# Designing a Binder for the Sheet Edge of a Bacterial Metallophosphoesterase

## The surface being covered

The surface covered here is a broad, mostly greasy stretch of β-sheet on a bacterial metallophosphoesterase, bordered by loops that carry charged and polar groups. Enzymes of this family use metal ions to cleave phosphate esters. The binder is a 72-residue minibinder with four strands. Every structure and every outcome below is computed, not measured: each mutant is judged on a predicted model of the complex and on how convincing its interface looks, so real binding remains unknown.

Target sequence: MDAPGAGANLFETQSGKTVLVMNVLGRIHMDPMDCPFSAVEKELAACPMGMVADAIIVDMHCEATSEKMAMGHFCDGRASLVVGTHTHVPTADCQILPGGTAYQTDAGRCCDYDSVIGNEKEEPLRRFTPRLSGGRYTPAHGPATICGVYVETDDKTGLATRVEPIRVGGRLSQAIPVLA

Starting binder sequence: SPNPLRILFFYFDSEDLPELPDVEWMDVIIFLERDLDAEEPIWLVTLVEIWRDKDGNLHPEQIDFRMPDDNQ

In the starting model, binder strand 1 does much of the work. Its backbone pairs with target residues V149 and V151, while F9 lies against target D59, V83, T85 and A107, and F10 against target C110, I146, C147 and G148. At the end of this strand, binder D13 meets target R109. Binder strands 3 and 4 cover target F11 and Q14. Each mutant below is built on the running best, which at first is this starting design.

## The N-terminal loop, the R109 corner and the C-terminal tail

The first mutant carries S1N. Binder S1 sits in the N-terminal loop and hydrogen-bonds to target D155, through both its backbone and its side chain. Predicted affinity holds level, so the running best stays as it is. N1 still bonds to the backbone of D155, adds the backbone of T153 and touches D154. Both side chains are small and polar, which probably explains the even exchange.

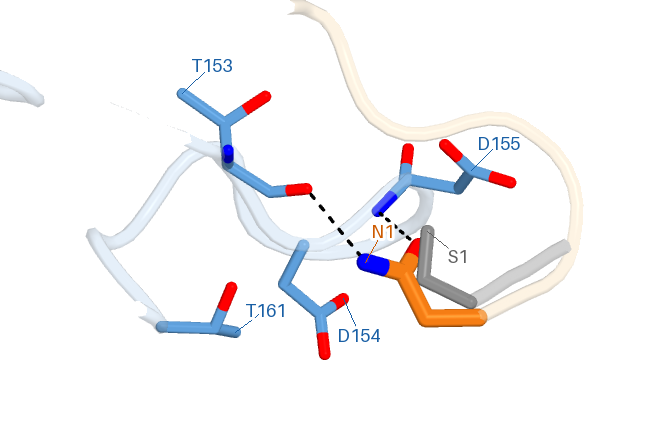
Close-up of S1N with target residues T153, D154, D155 and T161; the old side chain is gray, the new one orange and the target blue. The close-ups each come from a single predicted structure, whose polar contacts are dashed; the text counts only contacts that most of the models share.

The next mutant combines D13E, D16E and E61K. Binder D13, at the end of strand 1, forms a salt bridge with target R109. D16, in the following loop, has no steady contact, and E61, on strand 4, hydrogen-bonds to target Q14. Predicted affinity rises, and all three mutations join the running best. E13 keeps the salt bridge and adds a hydrogen bond to target H88; E16 remains without a steady contact, and K61 loses its bond to Q14. The longer acidic side chain at 13 may reach more of this corner, but the three mutations are not separated.

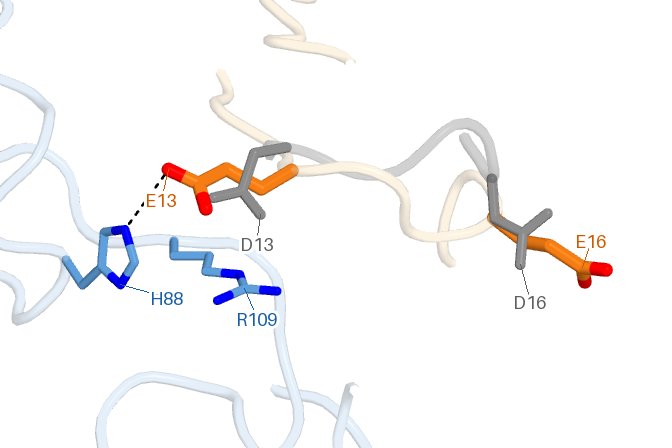
Close-up of D13E and D16E beside target residues H88 and R109.

The mutation N71S lies in the C-terminal tail, where binder N71 makes no steady contact with the target. Predicted affinity is essentially unchanged, and the mutation is not kept. S71 now rests against target L25, a small contact that seems to count for little.

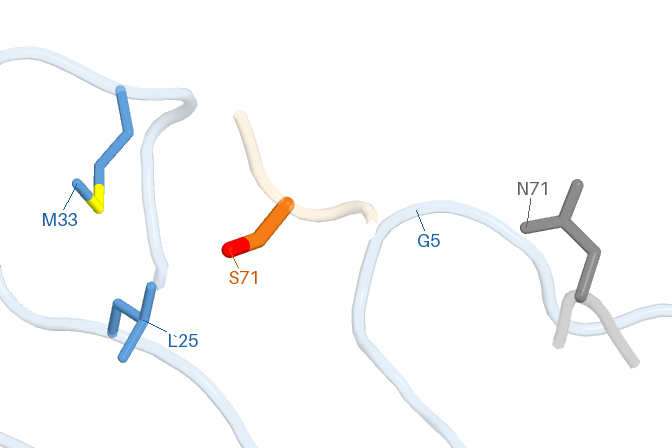
Close-up of N71S with target residues G5, L25 and M33, the old binder laid onto the new pose.

## Strand 1 across the target sheet

Three mutations come together here: Y11H, F12Y and L44K. Binder Y11 lies against target H61, T85 and R109 and pairs through its backbone with C110. Its neighbor F12 only grazes C110, and L44, on strand 3, has no steady contact. Predicted affinity rises sharply, and the trio enters the running best. H11 keeps T85 and the backbone pairing, Y12 settles against C110, and K44 reaches Q14. The binder also shifts, and E13 gives up its salt bridge with R109 while gaining contact with H88. Y12 and K44 can both combine reach with polarity at the rim, a plausible but unproven source of the gain, since no mutation is tested alone.

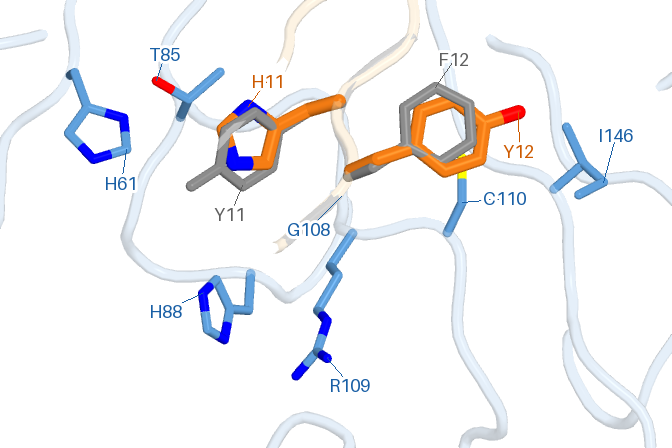
Close-up of Y11H and F12Y with target residues H61, T85, H88, G108, R109, C110 and I146.

Next come N3F, F9I and F31H. Binder N3 bonds through its backbone to target K17 and D155. F9 sits against D59, V83, T85 and A107 and pairs with V149, and F31, on strand 2, lies against T13, V19 and I57. Predicted affinity falls steeply, leaving the running best untouched. The model no longer places any of the three residues reliably, so their new contacts cannot be read. Losing two aromatic rings from a greasy surface is a likely cost, though the blame cannot be divided.

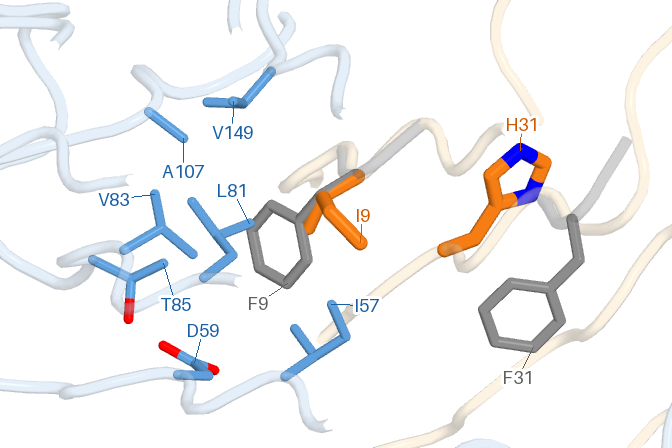
Close-up of F9I and F31H with target residues I57, D59, L81, V83, T85, A107 and V149.

## Strands 2 and 3 over the sheet

W43L is a single mutation on binder strand 3. In the running best, W43 makes only slight contact with target L179 and A180. Predicted affinity falls steeply, and W43 stays. L43 has no steady contact; elsewhere, binder R6 loses a salt bridge with target E152 and W25 loses its contact with N23. Leucine is smaller and lacks the aromatic ring, but W43's own light contacts do not account for so large a drop.

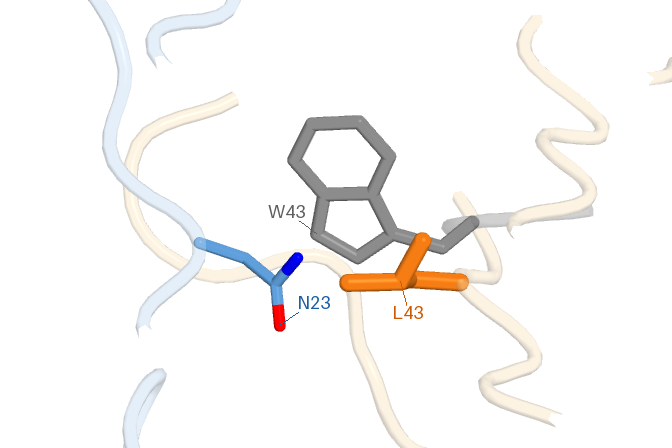
Close-up of W43L near target residue N23, the old binder laid onto the new pose.

The following mutant joins N3L, F10A and V45P. Binder N3 bonds through its backbone to target K17 and D155. F10, on strand 1, nestles among C110, I146, C147, G148 and I166, and V45, on strand 3, makes a backbone hydrogen bond to Q14. Predicted affinity drops a long way, so none of these mutations is adopted. L3 and A10 keep only faint contacts, P45 turns to V21 without its bond to Q14, and the binder shifts. Alanine is far too small to replace the greasy surface of phenylalanine, which probably contributes, though the other two changes may matter as well.

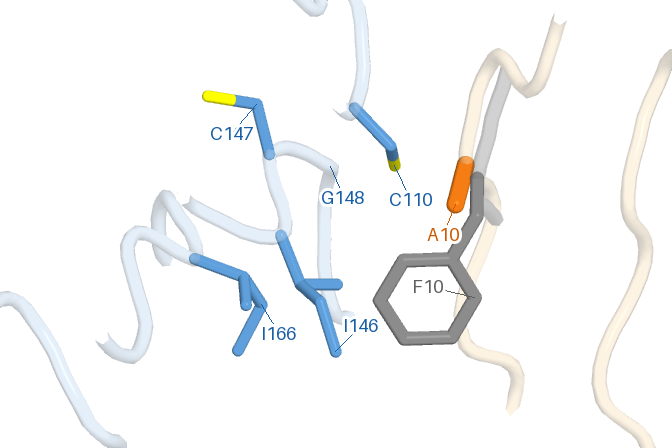
Close-up of F10A with target residues C110, I146, C147, G148 and I166.

I29L, F31K and E33R all fall on binder strand 2. I29 lies against target V21 and I57, and F31 against T13, V19 and I57. E33 forms a salt bridge with K17 and hydrogen bonds with T13 and S15. Predicted affinity falls by a large margin, and the running best stands. The binder shifts, and none of the three new residues keeps a steady contact. Reversing the charge at 33 places a positive group where the old one faced K17, a likely source of repulsion, but its share cannot be isolated.

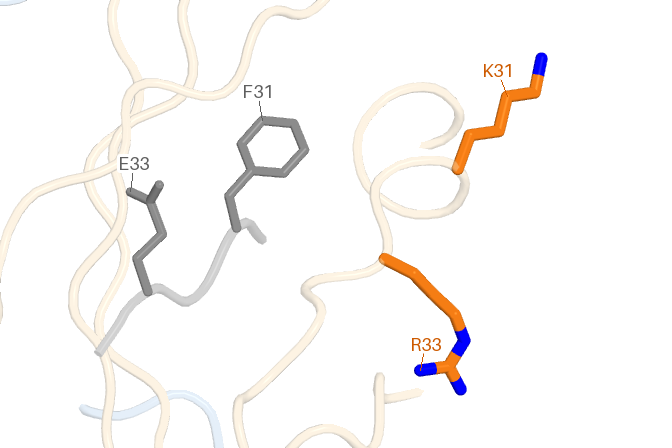
Close-up of F31K and E33R, the old binder laid onto the new pose, with no target residue near enough to be drawn.

## The Y150 patch and the charged rims

L8F is a lone mutation on binder strand 1, where L8 rests against target Y150. Predicted affinity rises, and F8 becomes part of the running best. The new ring touches Y150, I166 and L179, and nearby W43 also comes to rest against L179. The larger aromatic side chain probably covers more of this greasy patch, even though a few hydrogen bonds from the N-terminal loop disappear.

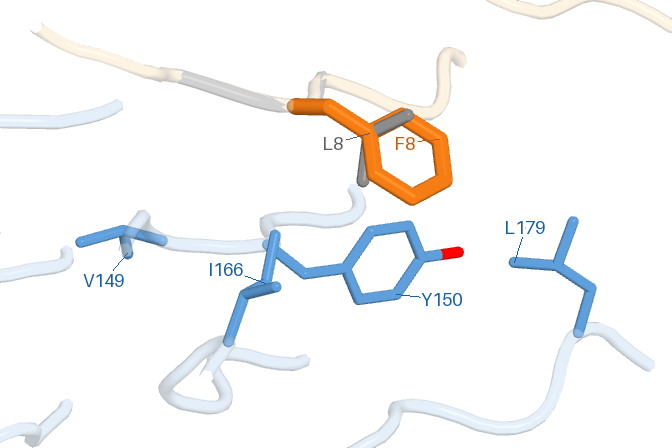
Close-up of L8F with target residues V149, Y150, I166 and L179.

The next mutant brings E13L, E33K and I50H. Binder E13 lies against target H88 and R109; E33 hydrogen-bonds to T13 and S15; I50, on strand 3, sits against F11 and V21. Predicted affinity falls heavily, and the mutations are dropped. L13 touches R109 and P139, H50 finds nothing steady, and K33 moves to a salt bridge with D59 and hydrogen bonds with H61 and T85. The binder shifts too. Leucine cannot offer a charge to R109, which may be part of the cost, and the new salt bridge at 33 evidently does not make up for the combined losses.

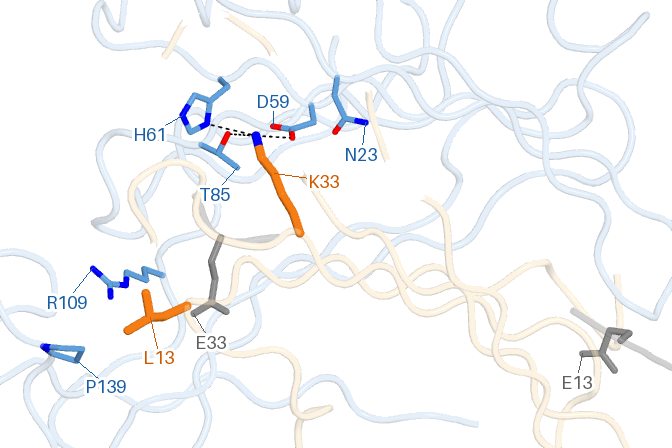
Close-up of E13L and E33K with target residues N23, D59, H61, T85, R109 and P139, the old binder laid onto the new pose.

## The middle strands and the tail

P2E, F31L and M67I arrive together. Binder P2, in the N-terminal loop, and M67, on strand 4, have no steady contact, while F31 lies against target T13, V19 and I57. Predicted affinity stays flat, and the running best is retained. E2 gains a backbone hydrogen bond to D155, L31 keeps only V19, and I67 touches nothing steadily. Leucine is still greasy, which may be why this smaller side chain is tolerated.

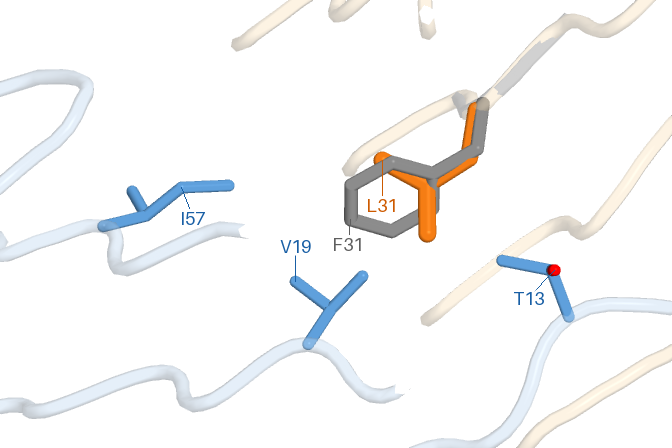
Close-up of F31L with target residues T13, V19 and I57.

N71S now returns on the newer running best, where binder N71 again has no steady contact. Predicted affinity barely moves, and N71 remains. S71 also touches nothing steadily, consistent with a tail position that carries little of the interface.

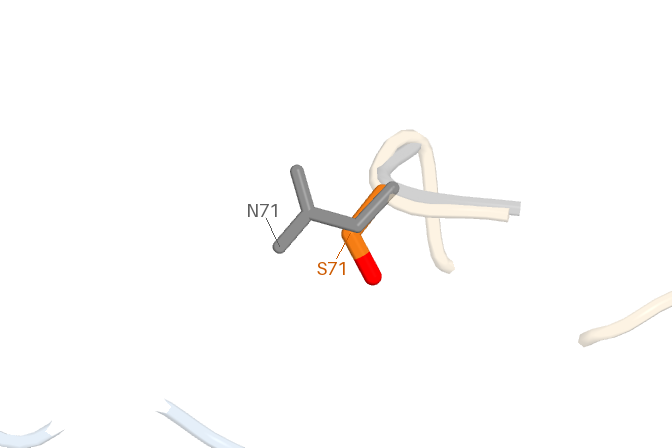
Close-up of N71S, with no target residue near enough to be drawn.

Another trio is F31L, V48L and R66K. Binder F31 keeps the contacts just described, V48 on strand 3 sits against target F11, and R66 on strand 4 brushes Q14. Predicted affinity is about even, so nothing is carried forward. L31 again holds only V19, while L48 and K66 retain their predecessors' contacts. All three changes preserve the broad character of the side chain, greasy for greasy and positive for positive.

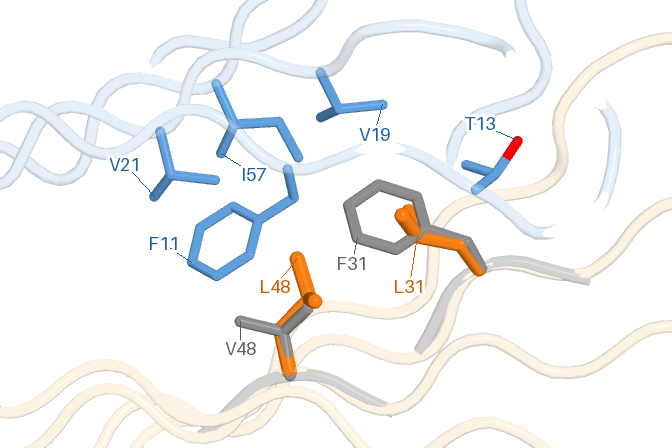
Close-up of F31L and V48L with target residues F11, T13, V19, V21 and I57.

T46S is a single mutation on binder strand 3. T46 lies against target T13, and its side chain hydrogen-bonds to the backbone of Q14. Predicted affinity falls steeply, and T46 is kept. S46 has neither contact. Serine lacks threonine's methyl group, which may weaken the touch on T13, but it keeps the hydroxyl, so chemistry alone does not explain the lost bond or the size of the fall.

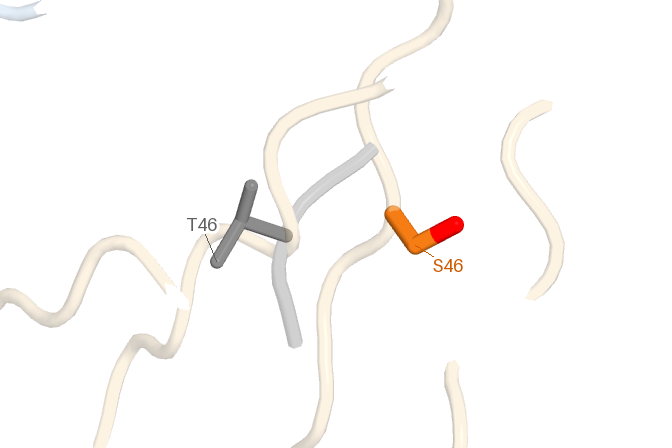
Close-up of T46S, the old binder laid onto the new pose, with no target residue near enough to be drawn.

## Strand 1 again, and its flanking loops

F8R, W25Y and E33L form the next mutant. Binder F8 covers target Y150, I166 and L179; W25, on strand 2, sits against N23 and H61; E33 bonds to T13 and S15. Predicted affinity drops far below the running best, which is unchanged. R8 keeps Y150 and I166 but not L179, Y25 and L33 have no steady contacts, and the binder shifts. A charged side chain is probably a poor match for the greasy patch under position 8, although the other two losses may weigh as much.

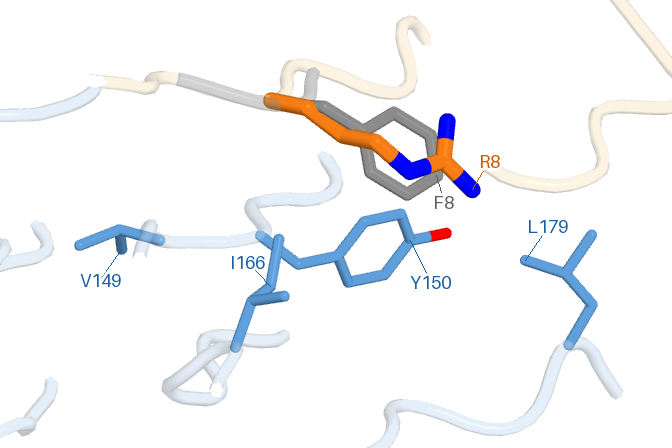
Close-up of F8R with target residues V149, Y150, I166 and L179.

L5I, E15H and E16D change the loops at either end of strand 1. Binder L5 rests on target K17 and pairs through its backbone with T153. E15 and E16 both form salt bridges with R109; E15 also touches P139, and E16 touches C110 and C111. Predicted affinity comes out level, and the running best stays. I5 keeps its contacts, H15 keeps only P139, and D16 holds its salt bridge. That surviving acidic partner may cushion the loss at 15.

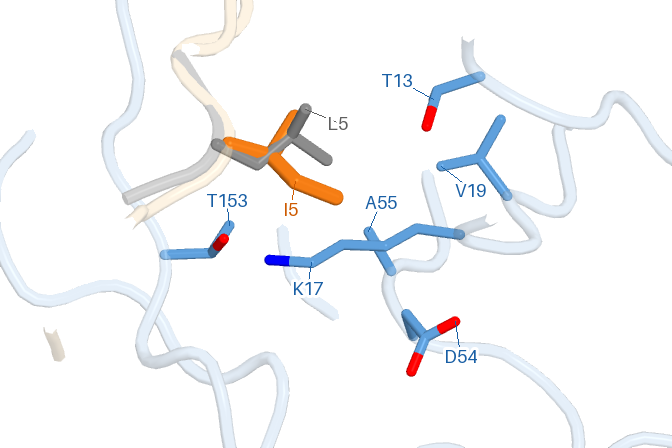
Close-up of L5I with target residues T13, K17, V19, D54, A55 and T153.

P2E is now made alone, at a binder position with no steady target contact. Predicted affinity hardly changes, and P2 stays. E2 only skims D155, and as both are acidic, there is little reason to expect a strong attraction.

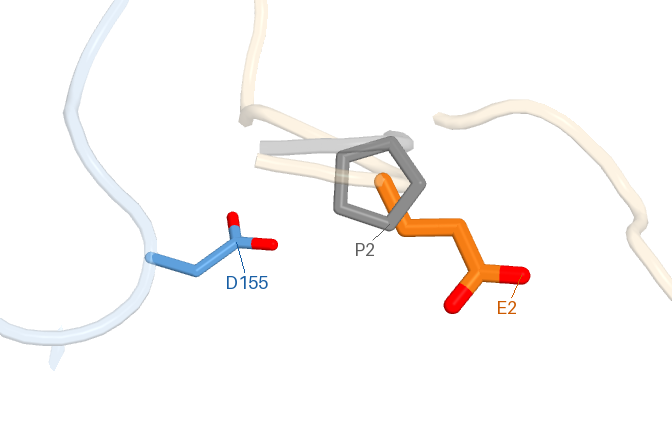
Close-up of P2E beside target residue D155.

The overall best is therefore the running best that L8F produced, carrying D13E, D16E, E61K, Y11H, F12Y, L44K and L8F. Its predicted affinity is far above the start.

Final binder sequence: SPNPLRIFFFHYESEELPELPDVEWMDVIIFLERDLDAEEPIWKVTLVEIWRDKDGNLHPKQIDFRMPDDNQ

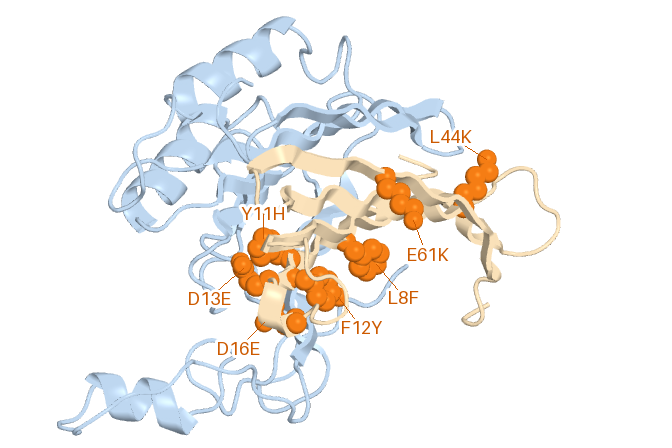
The whole final complex, target pale blue and binder pale orange, with side chains that differ from the start as orange spheres.

## What this target wants from a binder

The predictions favor a greasy, largely aromatic strand 1. Position 8 has the clearest evidence: phenylalanine alone improves on leucine over target Y150, I166 and L179. F9 and F10 fill neighboring greasy sites, and their replacements appear only in mutants that fall steeply, always with other changes.

On strand 3, the predictions favor keeping W43 and T46, since each single replacement is costly, even if the contacts only partly explain why. On strand 2, E33 suits target T13 and S15; arginine, lysine and leucine there all belong to much weaker mutants, though never alone. Position 31 seems to accept leucine, while histidine and lysine appear only in failing combinations.

Around target R109, acidic side chains at 13, 15 and 16 look suitable, with some slack: E15H and E16D together cost nothing noticeable. H11, Y12 and K44 arrive with a large gain that cannot be divided among them. Positions 1, 2 and 71 tolerate the single changes tried and offer little leverage.

What to avoid, on these predictions, is trimming the large aromatics, placing charge on the greasy patch, or trading away E33 for a new contact elsewhere.